# Mutational analysis of a helical minibinder against a YaeQ family protein

Target, a YaeQ family protein: MAQPSTTYKFELNLTDLDRSVYESVKQTIARHPSETEERMTVRLLAYALWYNEQLSFGRGLSEVDEPALWEKSLDDRVLHWIEVGQPDAERLTWCSRRTERTSLLAYGSLRVWEGKVVPAVKNLKNVNIAAVPQEVLETLAKDMPRVIKWDVMISEGTIFVTDDRGQHEVQLQWLAGERG

Starting binder, 64 residues: MTEEERLEEEEEELKAAARELLRIMRTGKDLSPEDFRMLVKLSREIAEELKEIKRERREERERR

Predicted structure:
Amino acid sequence: MAQPSTTYKFELNLTDLDRSVYESVKQTIARHPSETEERMTVRLLAYALWYNEQLSFGRGLSEVDEPALWEKSLDDRVLHWIEVGQPDAERLTWCSRRTERTSLLAYGSLRVWEGKVVPAVKNLKNVNIAAVPQEVLETLAKDMPRVIKWDVMISEGTIFVTDDRGQHEVQLQWLAGERG
Amino acid sequence: MTEEERLEEEEEELKAAARELLRIMRTGKDLSPEDFRMLVKLSREIAEELKEIKRERREERERR
């Protein structure tokens, strides 16, 4: 039988000093049975990094034509398409053609993927790629509680996540483009 | 000085305070769990003030 998604409550207090965004948000997040806690954690980091009122999570791994997150205008145009993980260059190119902006938070063992994909998409003006440091990602994702309470501050491009274990510094490595 | 300029200056002062708080949390040695919780509480208070200034700036723009 198919396993159900796991439900989490995400409580975010965001203080983004780089964009002057100061918000408190609570929402339910579903993690598909095939989604790791690391992938879900990267989705939450992306949500904080690119937060705006029109940003929402896609339907996750069950929909190939939906991103991990997206920002849509009030008239349903896709302004920002956000992926996580290690998509191939064909996928990123496809995304870039459908949206005004395409961004990726990559994680995991990146050396081989980065060598193939980044050069292939670096000439696309609307594609932005950053890598998440694996050690801090593993710390954040380990034994993720069902109620996720994050205080996030963003300053000079670095994400500082405070949870019940302490403060975690996520310093992104930009491989293409910029945060925007 | 206009009201918009005053609100902008207040926002920048609060952002500078938040950055200093981050610096203390990053570089502070021997911070107790109680000290750390107090610093987090202060950062939330600054964030709430920043939210209020953002609301006031929106209202000032809408008065036209």

The site lay mostly on β-strands, in target segments N13–S24 and D151–E169. From binder helix 1, E11 and K15 hydrogen-bonded to the target around L17, S20 and Y22. Binder L22 covered target M153 and F160, and binder R26 formed a salt bridge with target E169. From helix 2, binder F36 met target T162 and Q167, while binder L50 and K51 lay against target Y22. Binder R44 and K54 paired with target D151 and E23, respectively.

All structures and binding outcomes described here were computed, not measured.

## 1. M25K and R44H

Together, M25K and R44H left predicted binding about the same. Binder residue 25 only grazed target Q167, as either methionine or lysine. Binder H44 replaced the salt bridge to target D151 with a hydrogen bond and close contact, which may have been an even trade. The starting design was retained.

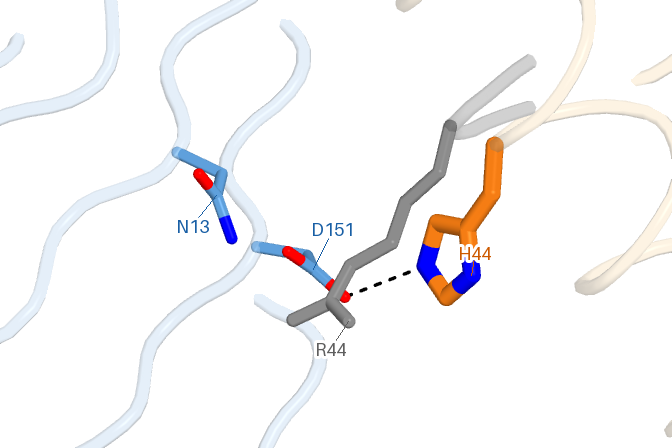
R44H near target N13 and D151, with the old side chain in gray, the new one in orange and target residues in blue. Each close-up shows one of several predicted models, with close polar atoms joined by dashes; some don't hold up in repeat predictions, and the text doesn't count them.

## 2. R44W and K51V

R44W with K51V was predicted to weaken binding. Binder W44 rested against target N13 and D151 without a salt bridge, and binder V51 touched target Y22 and E23. Binder S43 gained a hydrogen bond to target D151, but binder K15 lost its bond to the target L17 backbone. The lost polar interactions may have outweighed the gains.

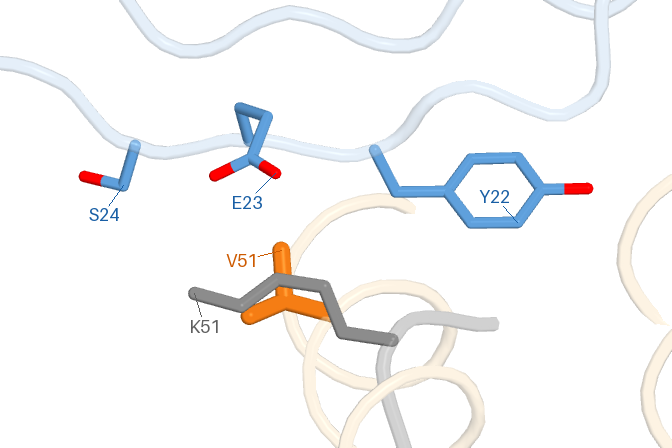
K51V beside target Y22, E23 and S24.

## 3. E11N and R44P

The candidate carrying E11N and R44P was computed to be strongly unfavorable. It could not be placed reliably on the target, so its contacts were unknown. The shorter asparagine may have failed to reach target S20 and Y22. Proline cannot form a salt bridge with target D151 and may also have distorted helix 2.

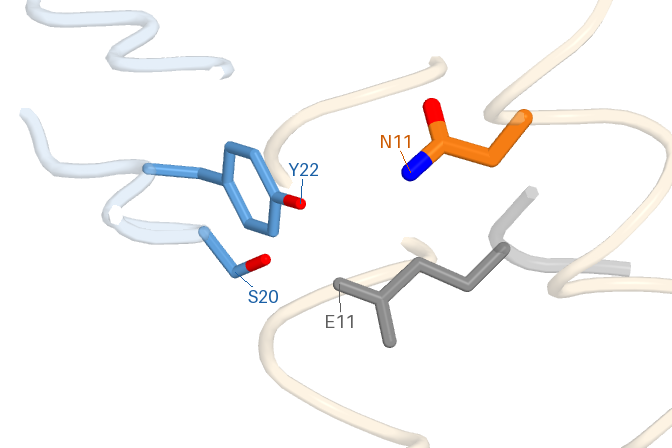
E11N near target S20 and Y22, with the variant laid onto the earlier design's pose.

## 4. R44H and L50V

A large loss of binding was predicted for R44H with L50V, and no dependable model of the complex emerged. Because H44 had been tolerated in candidate 1, L50V was the likelier cause, although it was not tested alone. Valine is shorter than leucine and less suited to helices, so it may have supported the contact with target Y22 poorly.

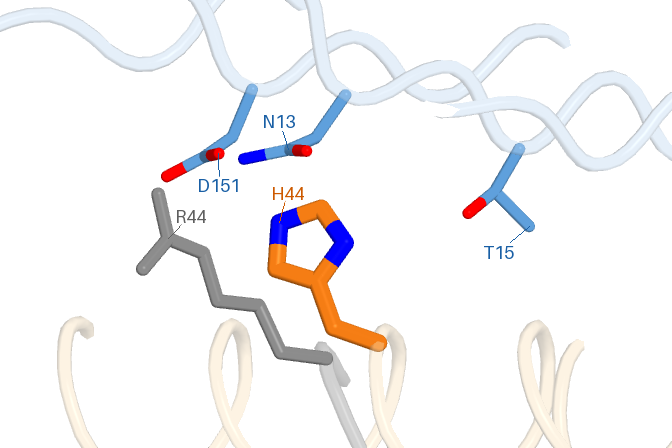
R44H with target N13, T15 and D151.

## 5. E48L and L50K

E48L and L50K were predicted to weaken binding greatly. Binder E48 had only skimmed target S24, whereas binder L50 had leaned on target Y22; neither replacement held a lasting contact. The binder shifted, with its R19 and R26 reaching target E156 and T158 and its R44 losing target D151. A charge in place of leucine may have loosened the hold on the tyrosine ring.

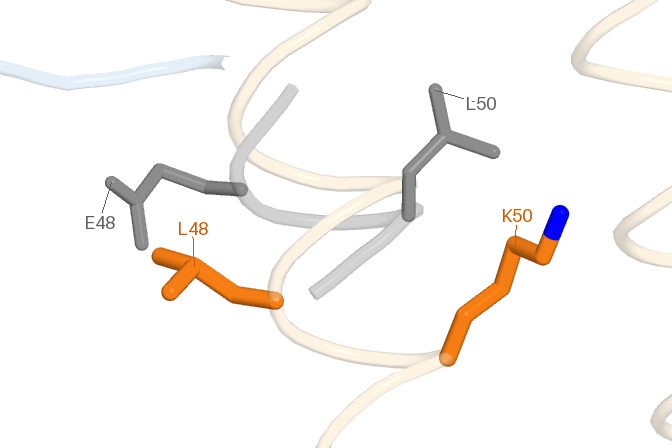
L50K and E48L, with the old binder laid onto the new pose.

## 6. R26Y and L50I

Combining R26Y with L50I was computed to be highly unfavorable. Binder Y26 contacted target F160, Q167 and E169 but lacked the charge for a salt bridge. Binder I50 still met target Y22. Elsewhere, binder E11 and K15 lost hydrogen bonds to target Y22 and L17, respectively. A new salt bridge from binder K51 to target E23 apparently did not compensate.

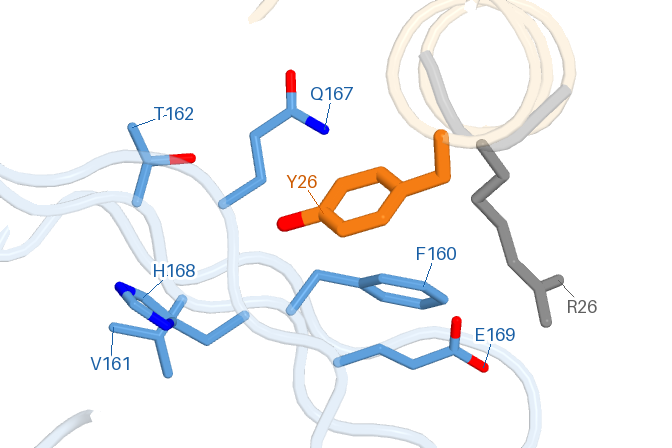
R26Y among target residues including F160, Q167 and E169.

## 7. R44A and K54I

Weaker binding was predicted for R44A with K54I. The mutations removed the salt bridges to target D151 and E23: binder A44 made no stable contact, and binder I54 lay against target Y22. Binder V40 now touched target D151, while binder E11 lost its hydrogen bond to target Y22. Nonpolar contacts seemed a poor exchange, though the two mutations' effects could not be separated.

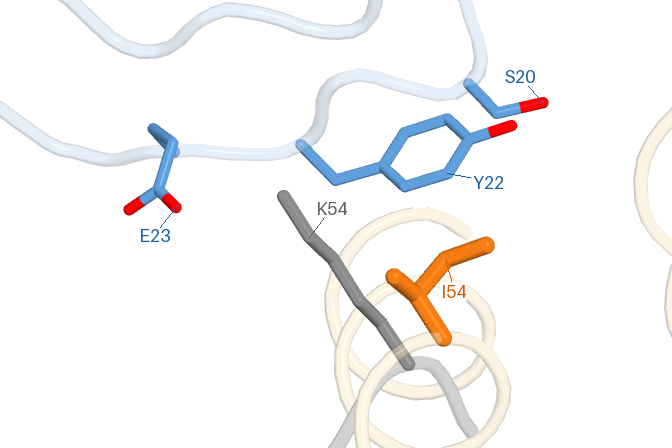
K54I near target S20, Y22 and E23.

## 8. R19F and K51Y

R19F plus K51Y was predicted to weaken binding sharply. Binder residue 19 remained at the fringe of target L17 and S155. Binder Y51 contacted target E23, whereas the lysine had lain along target Y22. Binder V40 gained target T162, but binder K15 lost its hydrogen bond to the target L17 backbone. These modest changes did not fully explain so large an effect.

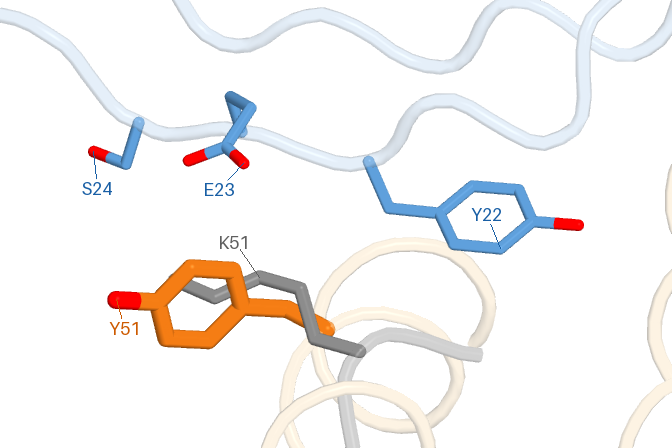
K51Y beside target Y22, E23 and S24.

## 9. K15W and K54R

The pair K15W and K54R was computed to be very unfavorable, and its placement was too uncertain to assign contacts. Binder K15 had hydrogen-bonded to target S20 and the L17 backbone, a role that a bulky indole would probably fill poorly. K54R preserved the charge that had paired with target E23, but a contribution from it could not be excluded.

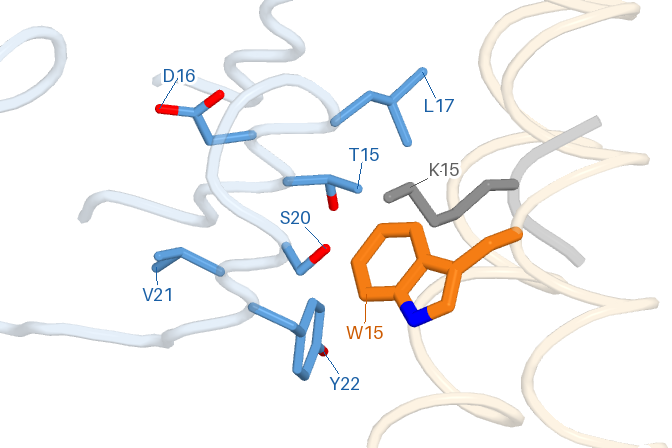
K15W among target residues including L17, S20 and Y22.

## 10. L22I and R44H

L22I with R44H was predicted to strengthen binding. Binder I22 kept the contacts with target M153 and F160, and binder H44 again hydrogen-bonded to target D151. Binder K51 gained a salt bridge to target E23, while binder E11 lost its hydrogen bond to target Y22 and binder K15 sat less closely against target L17.

Given the neutral result of candidate 1, branched isoleucine may have fitted the hydrophobic patch better, though neither mutation was isolated. Both were carried forward in the best design so far.

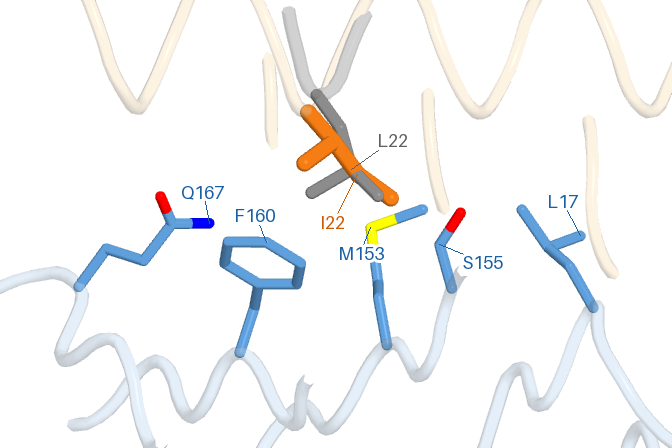
L22I with target residues including L17, M153 and F160.

## 11. K15R and I22R

Relative to the new best design, K15R and I22R were predicted to weaken binding severely. Binder R15 lost the lysine's hydrogen bonds to target L17 and S20. Binder R22 left target M153 and made polar contacts with target S155, E156 and T158. The pose shifted, bringing binder M25 onto target M153 and F160 and breaking the bond from binder H44 to target D151. The hydrophobic patch probably accommodated a charged side chain poorly.

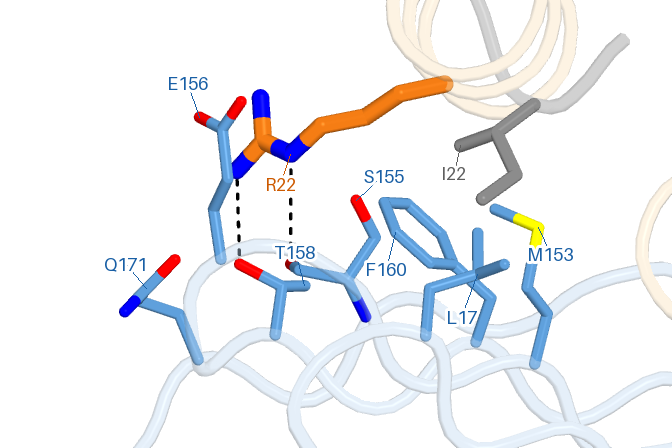
I22R with target residues including M153, S155, E156, T158 and F160.

## 12. R26K and L50F

A strongly unfavorable result was computed for R26K with L50F. Binder K26 stayed against target F160 but lost the salt bridge to target E169, perhaps because lysine has less reach than arginine. The larger binder F50 spread across target T15, L17 and Y22. Hydrogen bonds formed to target Y22 and S24, but binder F36, A47 and K51 lost contacts with target Q167, T15 and E23, respectively. The added bulk may have disturbed the fit.

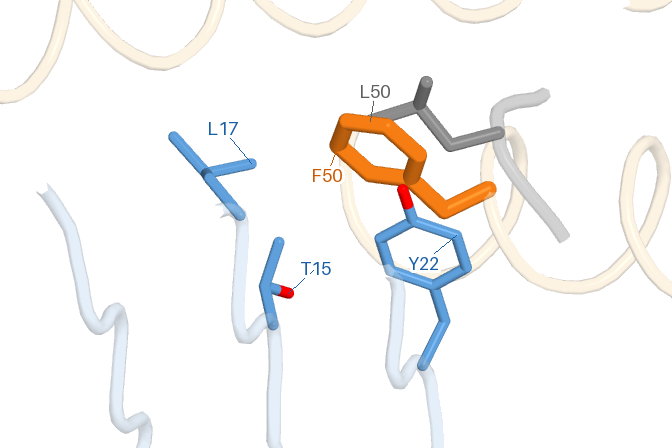
L50F near target T15, L17 and Y22.

## 13. F36H and H44Y

F36H and H44Y together were predicted to weaken binding. Binder F36 had covered target T162, G166 and Q167, whereas the smaller, more polar histidine only brushed Q167. Binder Y44 hydrogen-bonded to the target D151 backbone and reached target M153. Binder E11 and K15 recovered their earlier contacts, but binder K51 lost its salt bridge. The reduced coverage at position 36 may have outweighed the gains.

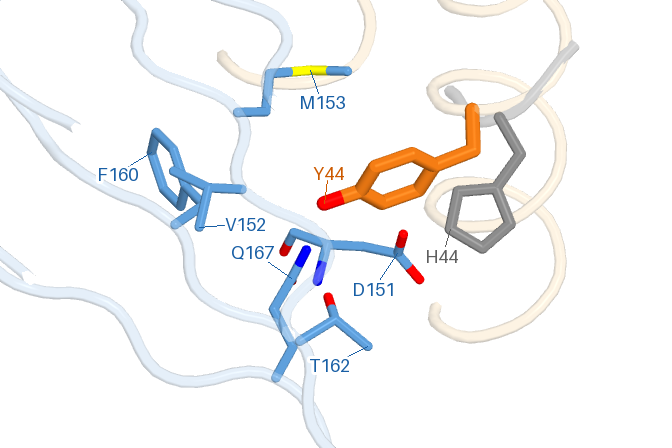
H44Y near target residues including D151 and M153, with the old binder laid onto the new pose.

## 14. S43G and A47H

S43G with A47H was computed to be favorable. Binder A47 had touched only target T15. The histidine nestled against target N13, L14 and E23 and hydrogen-bonded to target T15, S24 and the L14 backbone. Its ring, which can both donate and accept hydrogen bonds, plausibly suited this polar strand surface, although A47H was not tested alone.

Binder G43 kept little of the serine's contact with target M153. Binder E11 and K15 regained contacts with target Y22 and L17, while binder F36 lost target T162 and binder K51 lost its salt bridge. Both mutations joined the best design so far.

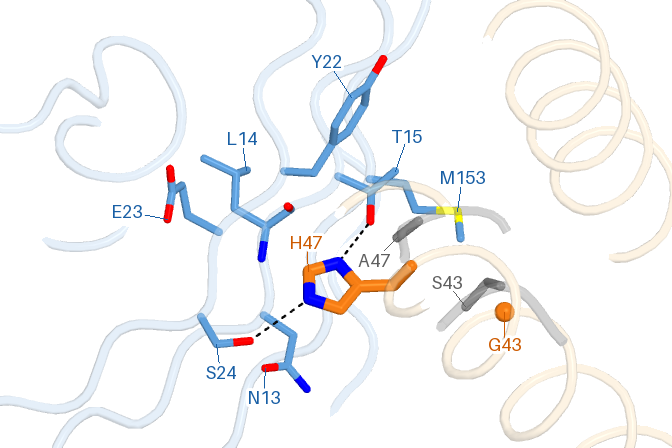
A47H and S43G with target residues including N13, L14, T15, S24 and M153.

## 15. T27Q and K54A

Predicted binding was essentially unchanged by T27Q and K54A. Binder residue 27 had no consistent target contact before or after. Binder A54 still touched target Y22 but lost the salt bridge to target E23, suggesting that this pairing was dispensable in this design. Neither mutation was kept.

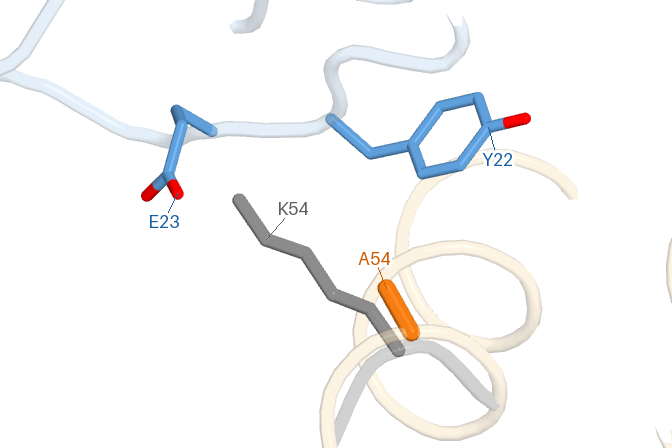
K54A beside target Y22 and E23.

## Final design

Candidate 14 was the best overall, carrying L22I, S43G, R44H and A47H. It was predicted to bind far more strongly than the starting design, and its interface was modelled with confidence.

Final binder: MTEEERLEEEEEELKAAARELIRIMRTGKDLSPEDFRMLVKLGHEIHEELKEIKRERREERERR

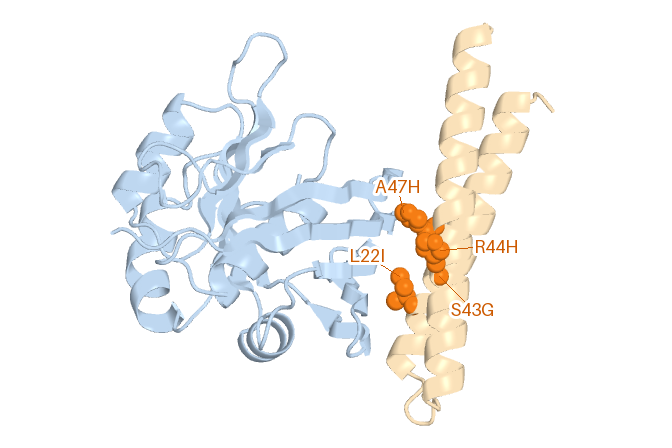
The final complex, with the target in pale blue, the binder in pale orange and side chains that differ from the start as orange spheres.

## What the predictions favored

Because mutations came in pairs, preferences at single positions remained inferences. The predictions favored aliphatic side chains at two hydrophobic spots: binder I22 on target M153 and F160, and binder L50 on target Y22. Between them, they favored binder H47, hydrogen-bonded to target L14, T15 and S24.

Around this core, the favored binder kept E11 and K51 at target Y22, K15 at target L17 and S20, R26 at target F160 and E169, and F36 near target G166. Arginine or histidine was acceptable at binder position 44, although H44 was not among the final design's main contacts. Glycine was accommodated at binder position 43, and positions 25, 27 and 54 tolerated some change.

The predictions argued most consistently against replacing binder L50: every candidate with valine, lysine, isoleucine or phenylalanine there was strongly disfavored. They also disfavored candidates that placed a charge at binder position 22 or proline in helix 2, or that replaced binder E11, K15, R26, F36 or K51. New contacts alone were not enough, since several candidates gained hydrogen bonds or salt bridges and were still predicted to bind more weakly.